# Changing an antibody Fv against a lipocalin-like protein

The binder covers a patch of β-strands and neighbouring loops on a lipocalin-like domain-containing protein from Bacteroidota. The strands present tyrosine, leucine and methionine side chains alongside charged ones, while the loops offer backbone groups for hydrogen bonding.

Target sequence: MKKITKIGALALSILLTVLLWRCTDADEDHVHNTNTISQMICKAQHGASEFRGEIMEYDKNGNLVSGDFTQEEVEGGYGLVLFAISKSLENDVDLTNIYLTATVTYDEIITPSLSGRHNITGDGIIMTVKSGVGTTRQYRVRGYYE

Starting Fv: VH: EVQLVESGGGLVKPGGSLKLSCTASGFNFSDFNMSWVRQTPEKRLEWVAFIKRLGGNAYYPDTVKGRFTISRDNAENTLYLQMSSLKSEDTAIYYCARDAPLSLDYWGLGTTLTVSS VL: DIQMTQSPSSLSASLGGRVTITCKASQDIRKVVAWYQHKPGKGPRLLIHYASILAPGIPSRFSGSGSGRDYSFSISNLEPEDVATYYCLQTYRRRSFGAGTKLELK

Backbone model:
């Protein structure tokens, strides 16, 4: 068990529960219990601009968790990723036909694959993030013009 | 179009029980968390129950905890509220609402519970 | 619990005018506030969520703003169908509503 002694920086929400490292070489990648994403980006089919989604993490009771959080605080909950695109970009950024990428901390697996193009208008899409220990967290990804 | 239809309201004596139902259509019911909200005779809106999209976790304010149980049957697209040990202050119009975490984005028309001796 | 203090409790305004309703949260709610229109015999109708985002199909004469604890909702170019009671809702921690504002036309 390793201690994290960084002063004032508890933004690690990932590490306070990832303390069981030495199973076997084949199981090393499944020791982590996190199932959150750190970033989601959308990009139109054409053009160079990328847009960062706002990620909202909810606990198992449907309450929004703010600031830095631990996996324990969000376990059993769900997430929302919200893309707010300027209305002036409506003709350049087609939210019905958008590329998505997500960043995970460890070897979390996202299903279904985010490859290809997606329609994130209306109710959006659901993606599932699976941790190395097999726990899952679902995100709803939505976009709108403002 | 998203539609939520509540039923099962009525007149109940104090200490009694009643089960409300809400039938959902026009969306993938199992993809959404759900809530019950009531409007009191004083026109106040009070949230009274929450349930995750697949069931399991449910959450209540202290005013109804231990007396109300929210449940869902995703195969039947139906949300339930089992109420027991009813009090006169539970008299209200009860709404089923889709919980889209930034808001309760779709509501039914409500069903009325009256608790009176 | 988070209290939402909504003001005023009632309003009277003229057709074509503008009104503003406020909600003050008992703590920072990070813009996680929605605004509803409620007419007798119907369910509440979502107008705005996340402080400023219009719900689908809602005309732009409805608007919202705010941050932290302080949130505002406005209707411009008032029309007869705007006669209703309006509520704010926070969903940051649990769910709690403002007391409502009854809007009437002069």
């Amino acid at each position: 068990m390793k201690k994290i002694t960084k002063i004032g920086a508890l933004a690690l929400s990932i590490l306070l529960t990832v303390l069981l490292w030495r199973c076997t070489d084949a199981d090393e990648d499944h020791v982590h219990n996190t199932n959150t994403i750190s970033q989601m980006i959308c990009k139109a089919q054409h053009g160079a601009s990328e847009f960062r989604g706002e990620i909202m993490e909810y606990d198992k009771n449907g309450n929004l968790v703010s600031g830095d959080f631990t996996q324990e605080e969000v376990e059993g909950g769900y997430g929302l990723v919200l893309f707010a695109i300027s209305k002036s970009l409506e003709n350049d950024v087609d939210l019905t036909n958008i590329y998505l990428t997500a960043t995970v901390t460890y070897d979390e697996i996202i299903t279904p694959s985010l490859s290809g193009r997606h329609n994130i208008t209306g109710d959006g899409i659901i993606m599932t993030v699976k941790s190395g220990v097999g726990t899952t967290r679902q995100y709803r990804v939505r976009g709108y013009y403002e | 179009e998203v539609q939520l239809v509540e039923s099962g309201g009525g007149l109940v004596k104090p200490g009694g029980s009643l089960k409300l139902s809400c039938t959902a259509s026009g969306f993938n019911f199992s993809d959404f968390n759900m809530s019950w909200v009531r409007q009191t005779p004083e026109k106040r809106l009070e949230w009274v129950a929450f349930i995750k999209r697949l069931g399991g976790n449910a959450y209540y304010p202290d005013t109804v905890k231990g007396r109300f149980t929210i449940s869902r049957d995703n195969a039947e697209n139906t949300l339930y509220l089992q109420m027991s040990s009813l009090k006169s202050e539970d008299t209200a119009i009860y709404y089923c609402a889709r919980d889209a975490p930034l808001s309760l984005d779709y509501w039914g028309l409500g069903t009325t519970l009256t608790v009176s001796s | 619990d988070i209290q939402m203090t909504q003001s005023p409790s009632s309003l009277s305004a003229s057709l074509g005018g503008r009104v503003t309703i406020t909600c003050k949260a008992s703590q920072d709610i990070r813009k996680v506030v929605a605004w509803y229109q409620h007419k007798p015999g119907k369910g509440p109708r979502l107008l705005i969520h996340y402080a400023s985002i219009l719900a689908p199909g809602i005309p732009s004469r409805f608007s919202g703003s705010g941050s932290g604890r302080d949130y505002s909702f406005s209707i411009s170019n008032l029309e007869p169908e705007d006669v209703a009671t309006y509520y704010c809702l926070q969903t940051y921690r649990r769910r709690s509503f403002g007391a409502g504002t009854k809007l009437e036309l002069k």

H: and L: mark the binder's heavy and light chains, and unprefixed residues belong to the target. Numbering runs sequentially along each chain. All structures and effects of sequence changes are inferred from computation, not measured. Each design alters the best so far, called the template.

## Design 1: tyrosine in place of H:Leu102, histidine in place of L:Arg95

H:Leu102 rests against Met56 and Leu80, and L:Arg95 hydrogen-bonds to the Gly62 backbone. With both changes, predicted binding is far weaker than for the template. No reliable pose emerges. Tyrosine may crowd the hydrophobic patch, but either change could be responsible.

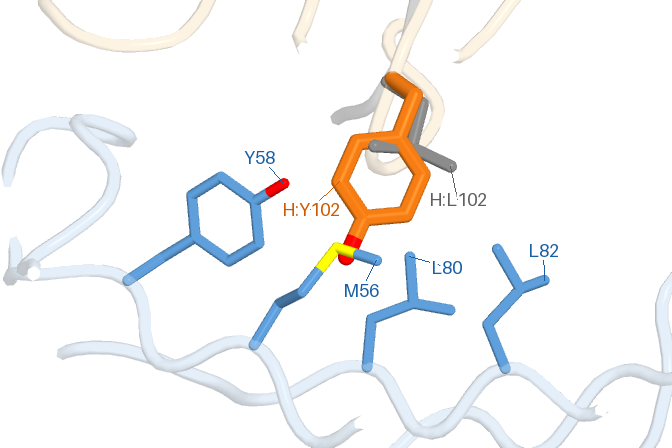
Tyrosine (orange) in place of H:Leu102 (gray), overlaid on the template's pose, with target residues Met56, Tyr58, Leu80 and Leu82 in blue. In every panel, a dashed line is a polar contact in that particular model; the text goes by what most predictions agree on, which may be fewer bonds.

## Design 2: threonine in place of H:Asn57, methionine in place of H:Ala58

H:Asn57 contacts Lys60, while H:Ala58 only grazes Asn61. The pair makes predicted binding weaker. Threonine still meets Lys60 and methionine finds no lasting partner, so the contacts leave the decline largely unexplained.

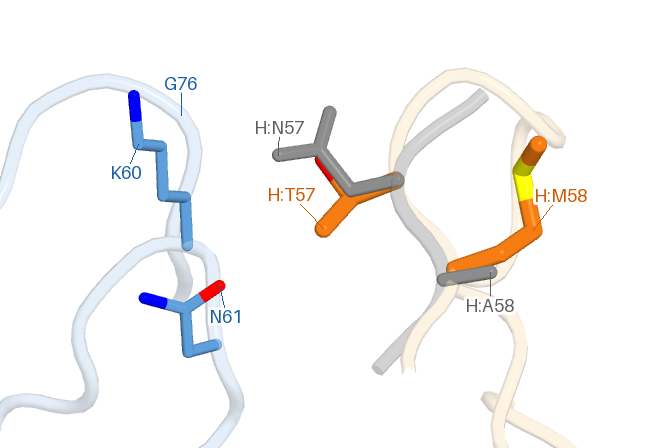
Threonine in place of H:Asn57 and methionine in place of H:Ala58, with Lys60, Asn61 and Gly76.

## Design 3: phenylalanine in place of L:Tyr92

L:Tyr92 lies against Leu64, pairs with it backbone to backbone, and hydrogen-bonds to Ser66. Relative to the template, phenylalanine gives an equivalent predicted binder. Both Leu64 contacts survive, the Ser66 bond goes, and H:Tyr59 gains a bond to the Gly62 backbone. The hydroxyl appears dispensable.

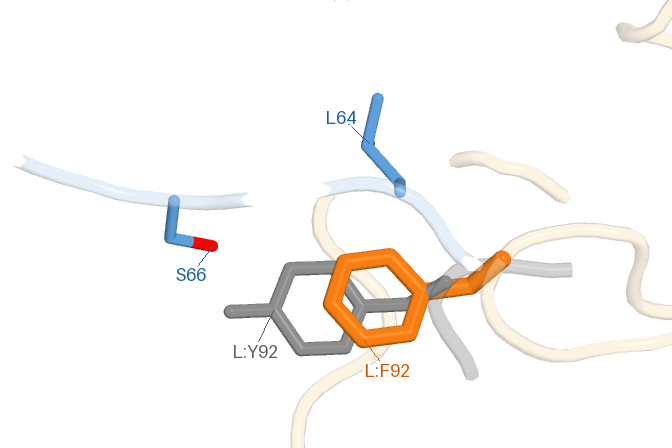
Phenylalanine in place of L:Tyr92, with Leu64 and Ser66.

## Design 4: lysine in place of H:Pro101

H:Pro101, in CDR-H3, sits against Tyr58, Tyr78 and Leu80. With lysine, expected affinity declines sharply from the template's. The binder cannot be placed with confidence. A long, positive side chain probably fits poorly against these aromatic and aliphatic groups.

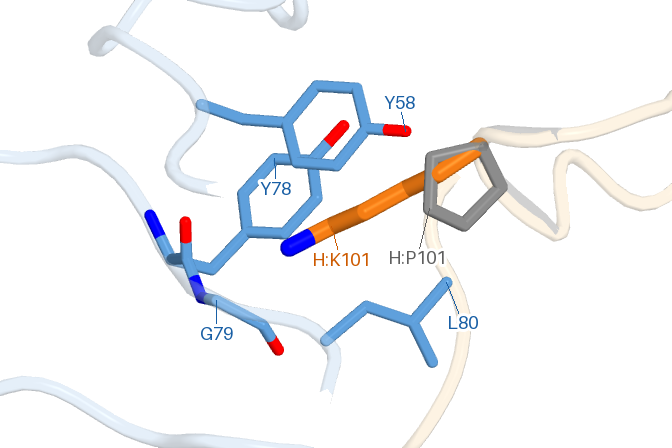
Lysine in place of H:Pro101, overlaid on the template's pose, with Tyr58, Tyr78 and Leu80.

## Design 5: asparagine in place of H:Asp31, aspartate in place of H:Pro101

H:Asp31 touches Ile126 and bonds through its backbone to Arg140; H:Pro101 meets Tyr58, Tyr78 and Leu80. The modelled complex is about as tight as the template's. Asparagine keeps both contacts, while aspartate keeps the tyrosines but loses Leu80. Proline's ring therefore seems replaceable, at least in this pairing.

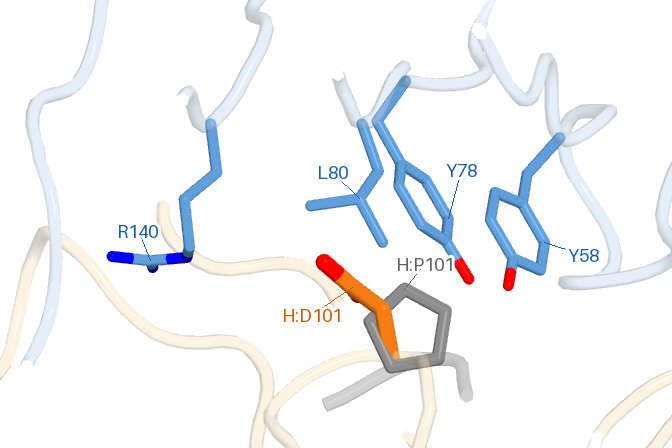
Aspartate in place of H:Pro101, with Tyr58, Tyr78, Leu80 and Arg140.

## Design 6: asparagine in place of H:Phe50

H:Phe50, in CDR-H2, presses against Asn61, Gly62 and Tyr78. The computed verdict on asparagine is a loss. It makes no persistent contact, probably being too short and polar to bridge the loop and Tyr78 as the ring does.

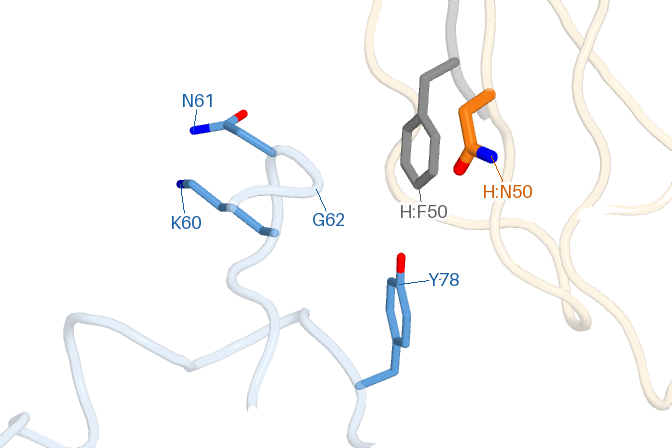
Asparagine in place of H:Phe50, with Asn61, Gly62 and Tyr78.

## Design 7: lysine in place of L:Arg93

L:Arg93, in CDR-L3, leans on Asn63. With lysine there, predicted binding is about the same as for the template. The contact persists, suggesting that either long, positive side chain serves.

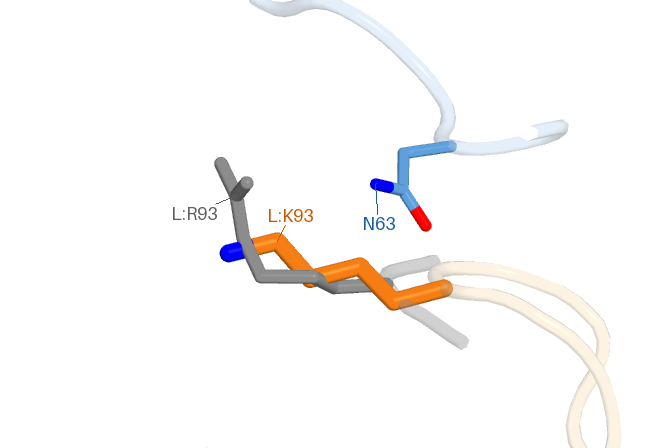
Lysine in place of L:Arg93, with Asn63.

## Design 8: arginine in place of H:Phe50, asparagine in place of L:Tyr50

H:Phe50 touches Asn61, Gly62 and Tyr78, while L:Tyr50 covers Met56 and Leu82 and hydrogen-bonds to Glu54. Together the changes make predicted binding far weaker. No dependable arrangement is found. Removing both rings probably costs packing, though their shares cannot be separated.

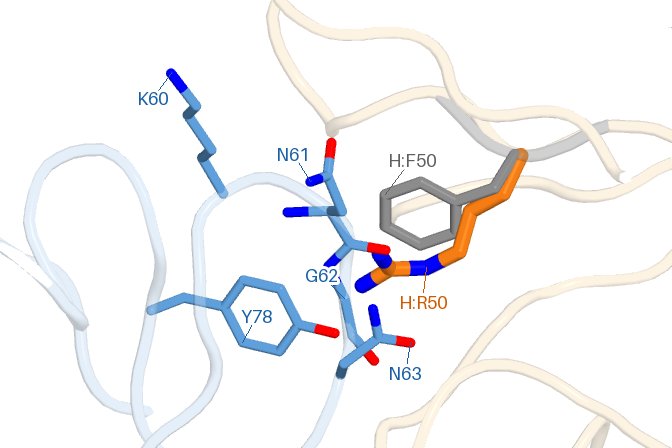
Arginine in place of H:Phe50, overlaid on the template's pose, with Asn61, Gly62 and Tyr78.

## Design 9: histidine in place of H:Pro101

The template's proline contacts Tyr58, Tyr78 and Leu80. By comparison, histidine makes a poorer predicted binder. It retains the tyrosines and loses Leu80. Aspartate does likewise in design 5 without a net penalty, so histidine's bulk is a likelier cause than the missing contact.

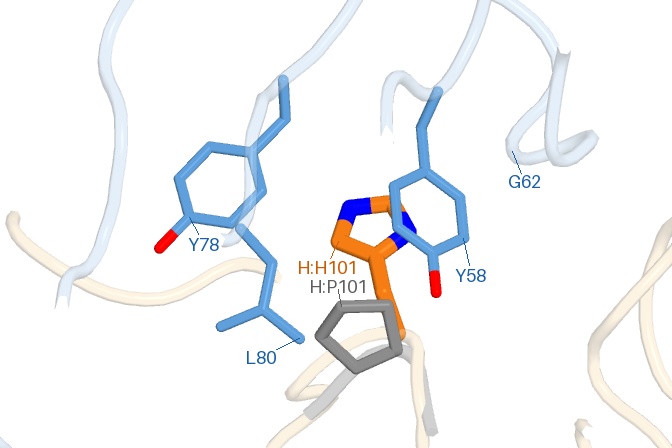
Histidine in place of H:Pro101, with Tyr58, Tyr78 and Leu80.

## Design 10: tyrosine in place of H:Phe32

H:Phe32, in CDR-H1, lies against Asp123 and Arg140. With tyrosine, expected affinity falls below the template's. Yet the new residue hydrogen-bonds to both and still rests on Arg140. Those bonds may not repay the cost of stripping water from the hydroxyl and its charged partners.

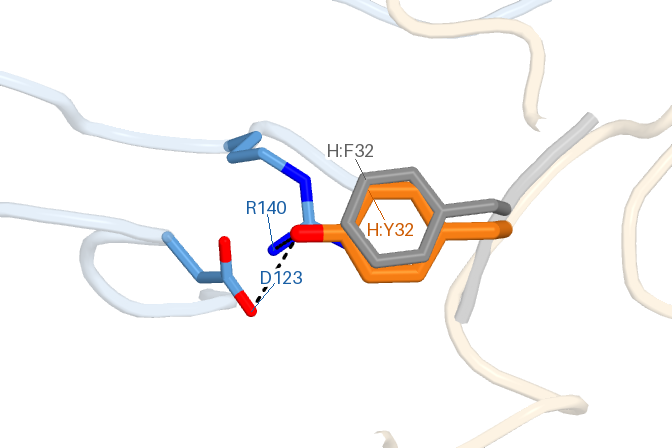
Tyrosine in place of H:Phe32, with Asp123 and Arg140.

## Design 11: leucine in place of H:Phe50

Here a branched side chain replaces the ring that meets Asn61, Gly62 and Tyr78. The complex is predicted to be far looser than the template's. Its geometry is uncertain, but hydrophobicity alone seems insufficient: phenylalanine's flat shape and reach probably matter.

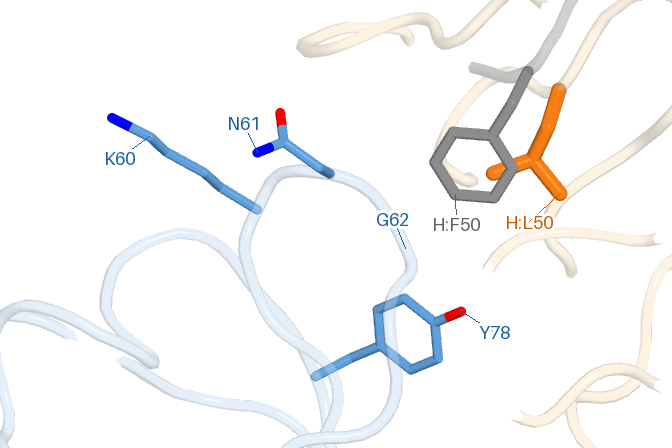
Leucine in place of H:Phe50, with Asn61, Gly62 and Tyr78.

## Design 12: methionine in place of H:Ala100

In the template, still the starting Fv, H:Ala100 of CDR-H3 just brushes Arg142. The computed verdict on methionine is a gain, and this design becomes the template.

Methionine lies against Arg140 and Arg142, plausibly filling space that alanine cannot reach. Although charged, arginines offer methylene groups and flat faces for packing. Elsewhere, H:Asn57 bonds to the Lys60 backbone and the L:Thr91 backbone to Tyr58, while L:Arg94 trades its Asn63 bond for one to the Asn61 backbone.

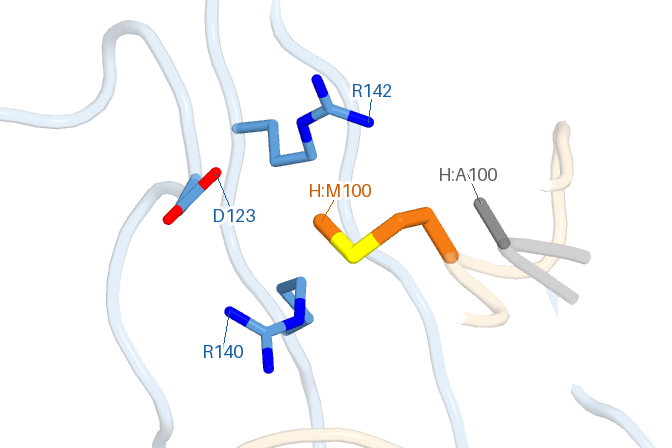
Methionine in place of H:Ala100, with Asp123, Arg140 and Arg142.

## Design 13: lysine in place of L:Tyr92

In this template, L:Tyr92 touches Leu64 and shares a backbone hydrogen bond with it. With lysine there, predicted binding is stronger, and the change is carried forward.

Both Leu64 contacts remain, as they do with phenylalanine, and L:Arg30 gains a bond to the Val65 backbone. The benefit may be indirect, with flexible lysine letting CDR-L1 settle against the target.

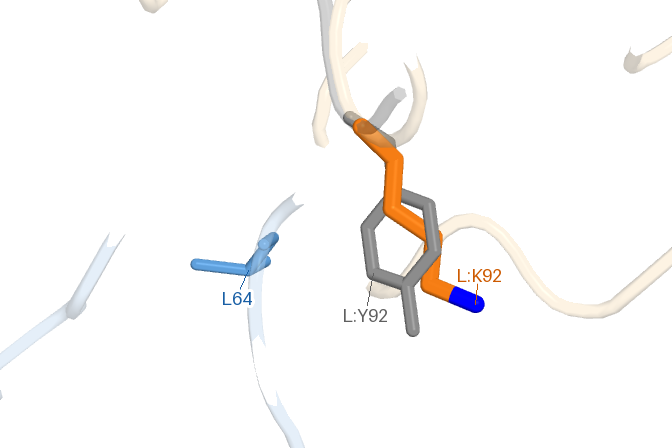
Lysine in place of L:Tyr92, with Leu64.

## Design 14: aspartate in place of H:Tyr59, serine in place of L:Arg95

H:Tyr59 now contacts Asn61 and Gly62, while L:Arg95 only skims Gly62 and Tyr78. The changes make essentially no difference to predicted binding and are not kept.

Aspartate retains Asn61, and serine has no stable partner. H:Phe50 shifts from Tyr78 to Asn61 and Gly62, the L:Arg94 backbone bond moves from Gly62 to Asn63, and H:Asn57 loses its Lys60 bond. Gains and losses may cancel.

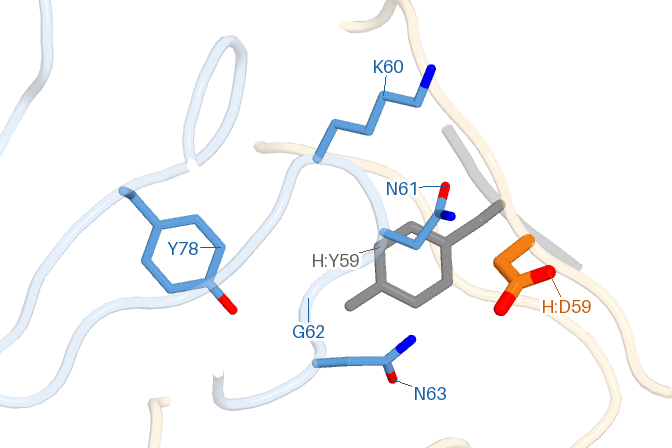
Aspartate in place of H:Tyr59, with Lys60, Asn61 and Gly62.

## Design 15: aspartate in place of H:Asn57

H:Asn57 hydrogen-bonds to the Lys60 backbone. Aspartate gives a predicted binder equivalent to the template, which stays. The new side chain merely grazes Gly76, and H:Leu102 loses contact with Leu82. The Lys60 bond seems to contribute little.

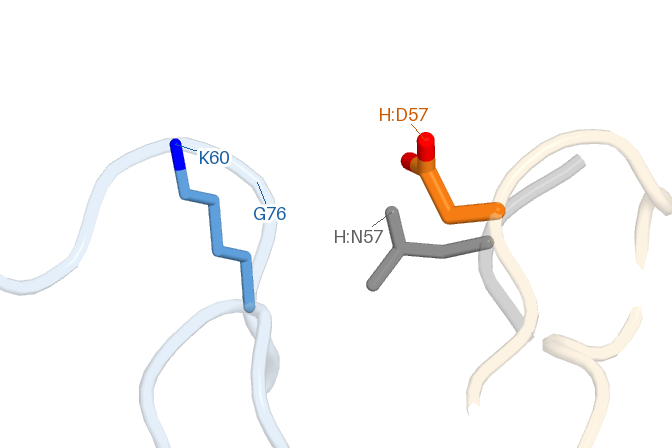
Aspartate in place of H:Asn57, with Lys60 and Gly76.

## Design 16: glutamine in place of H:Lys52, aspartate in place of H:Pro101

H:Lys52, in CDR-H2, bonds to the Gly76 backbone, and H:Pro101 now touches Tyr58 and Tyr78. Expected affinity improves over the template's, and both changes are kept.

Glutamine bonds to the backbones of Lys60 and Gly76 and rests on Tyr78. Aspartate keeps both tyrosine contacts and adds a hydrogen bond to Tyr78. H:Phe50 regains Asn61 and Gly62, H:Tyr59 loses Gly62, and the L:Arg94 backbone bond moves from Gly62 to Asn63. A better polar fit around Tyr78 may explain the gain, but neither change is tested alone.

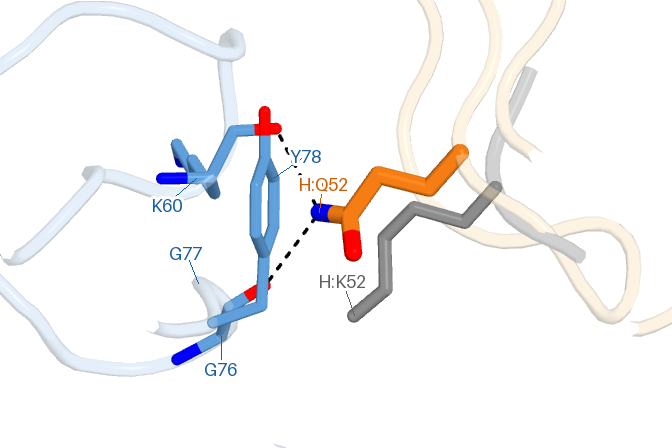
Glutamine in place of H:Lys52, with Lys60, Gly76 and Tyr78.

## The resulting Fv

Design 16 is the best overall, carrying H:Gln52, H:Met100, H:Asp101 and L:Lys92. Its interface is confidently modelled, and its predicted binding is far stronger than the starting Fv's.

Final sequence: VH: EVQLVESGGGLVKPGGSLKLSCTASGFNFSDFNMSWVRQTPEKRLEWVAFIQRLGGNAYYPDTVKGRFTISRDNAENTLYLQMSSLKSEDTAIYYCARDMDLSLDYWGLGTTLTVSS VL: DIQMTQSPSSLSASLGGRVTITCKASQDIRKVVAWYQHKPGKGPRLLIHYASILAPGIPSRFSGSGSGRDYSFSISNLEPEDVATYYCLQTKRRRSFGAGTKLELK

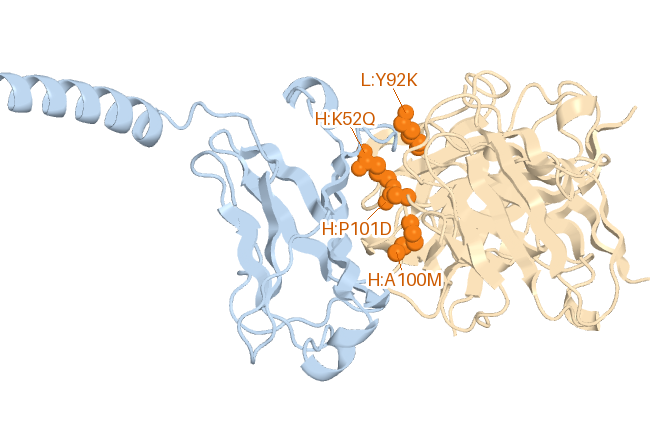
The final complex, with the target pale blue, the binder pale orange and side chains that differ from the start as orange spheres.

## What this target wants from a binder

The predictions favor phenylalanine at H:50, bridging Tyr78 and the Asn61 loop, and at H:32, beside Asp123 and Arg140. At H:100 they prefer methionine's nonpolar reach toward Arg140 and Arg142. H:101 suits a compact residue, either proline or aspartate, with the best result coming from aspartate paired with glutamine at H:52. L:92 holds Leu64 with every side chain tried, and lysine is favored in the H:Met100 background.

H:Leu102 and L:Tyr50 cover the hydrophobic patch around Met56 and seem worth keeping, though each is changed only in a pair. The H:Arg98 salt bridge to Asp123 and the H:Arg53 bond to Gln138 appear in both starting and final models but are untested. H:59, L:93 and L:95 show some tolerance.

The predictions argue against lysine or histidine at H:101, asparagine or leucine at H:50, and tyrosine at H:32, despite its extra hydrogen bonds.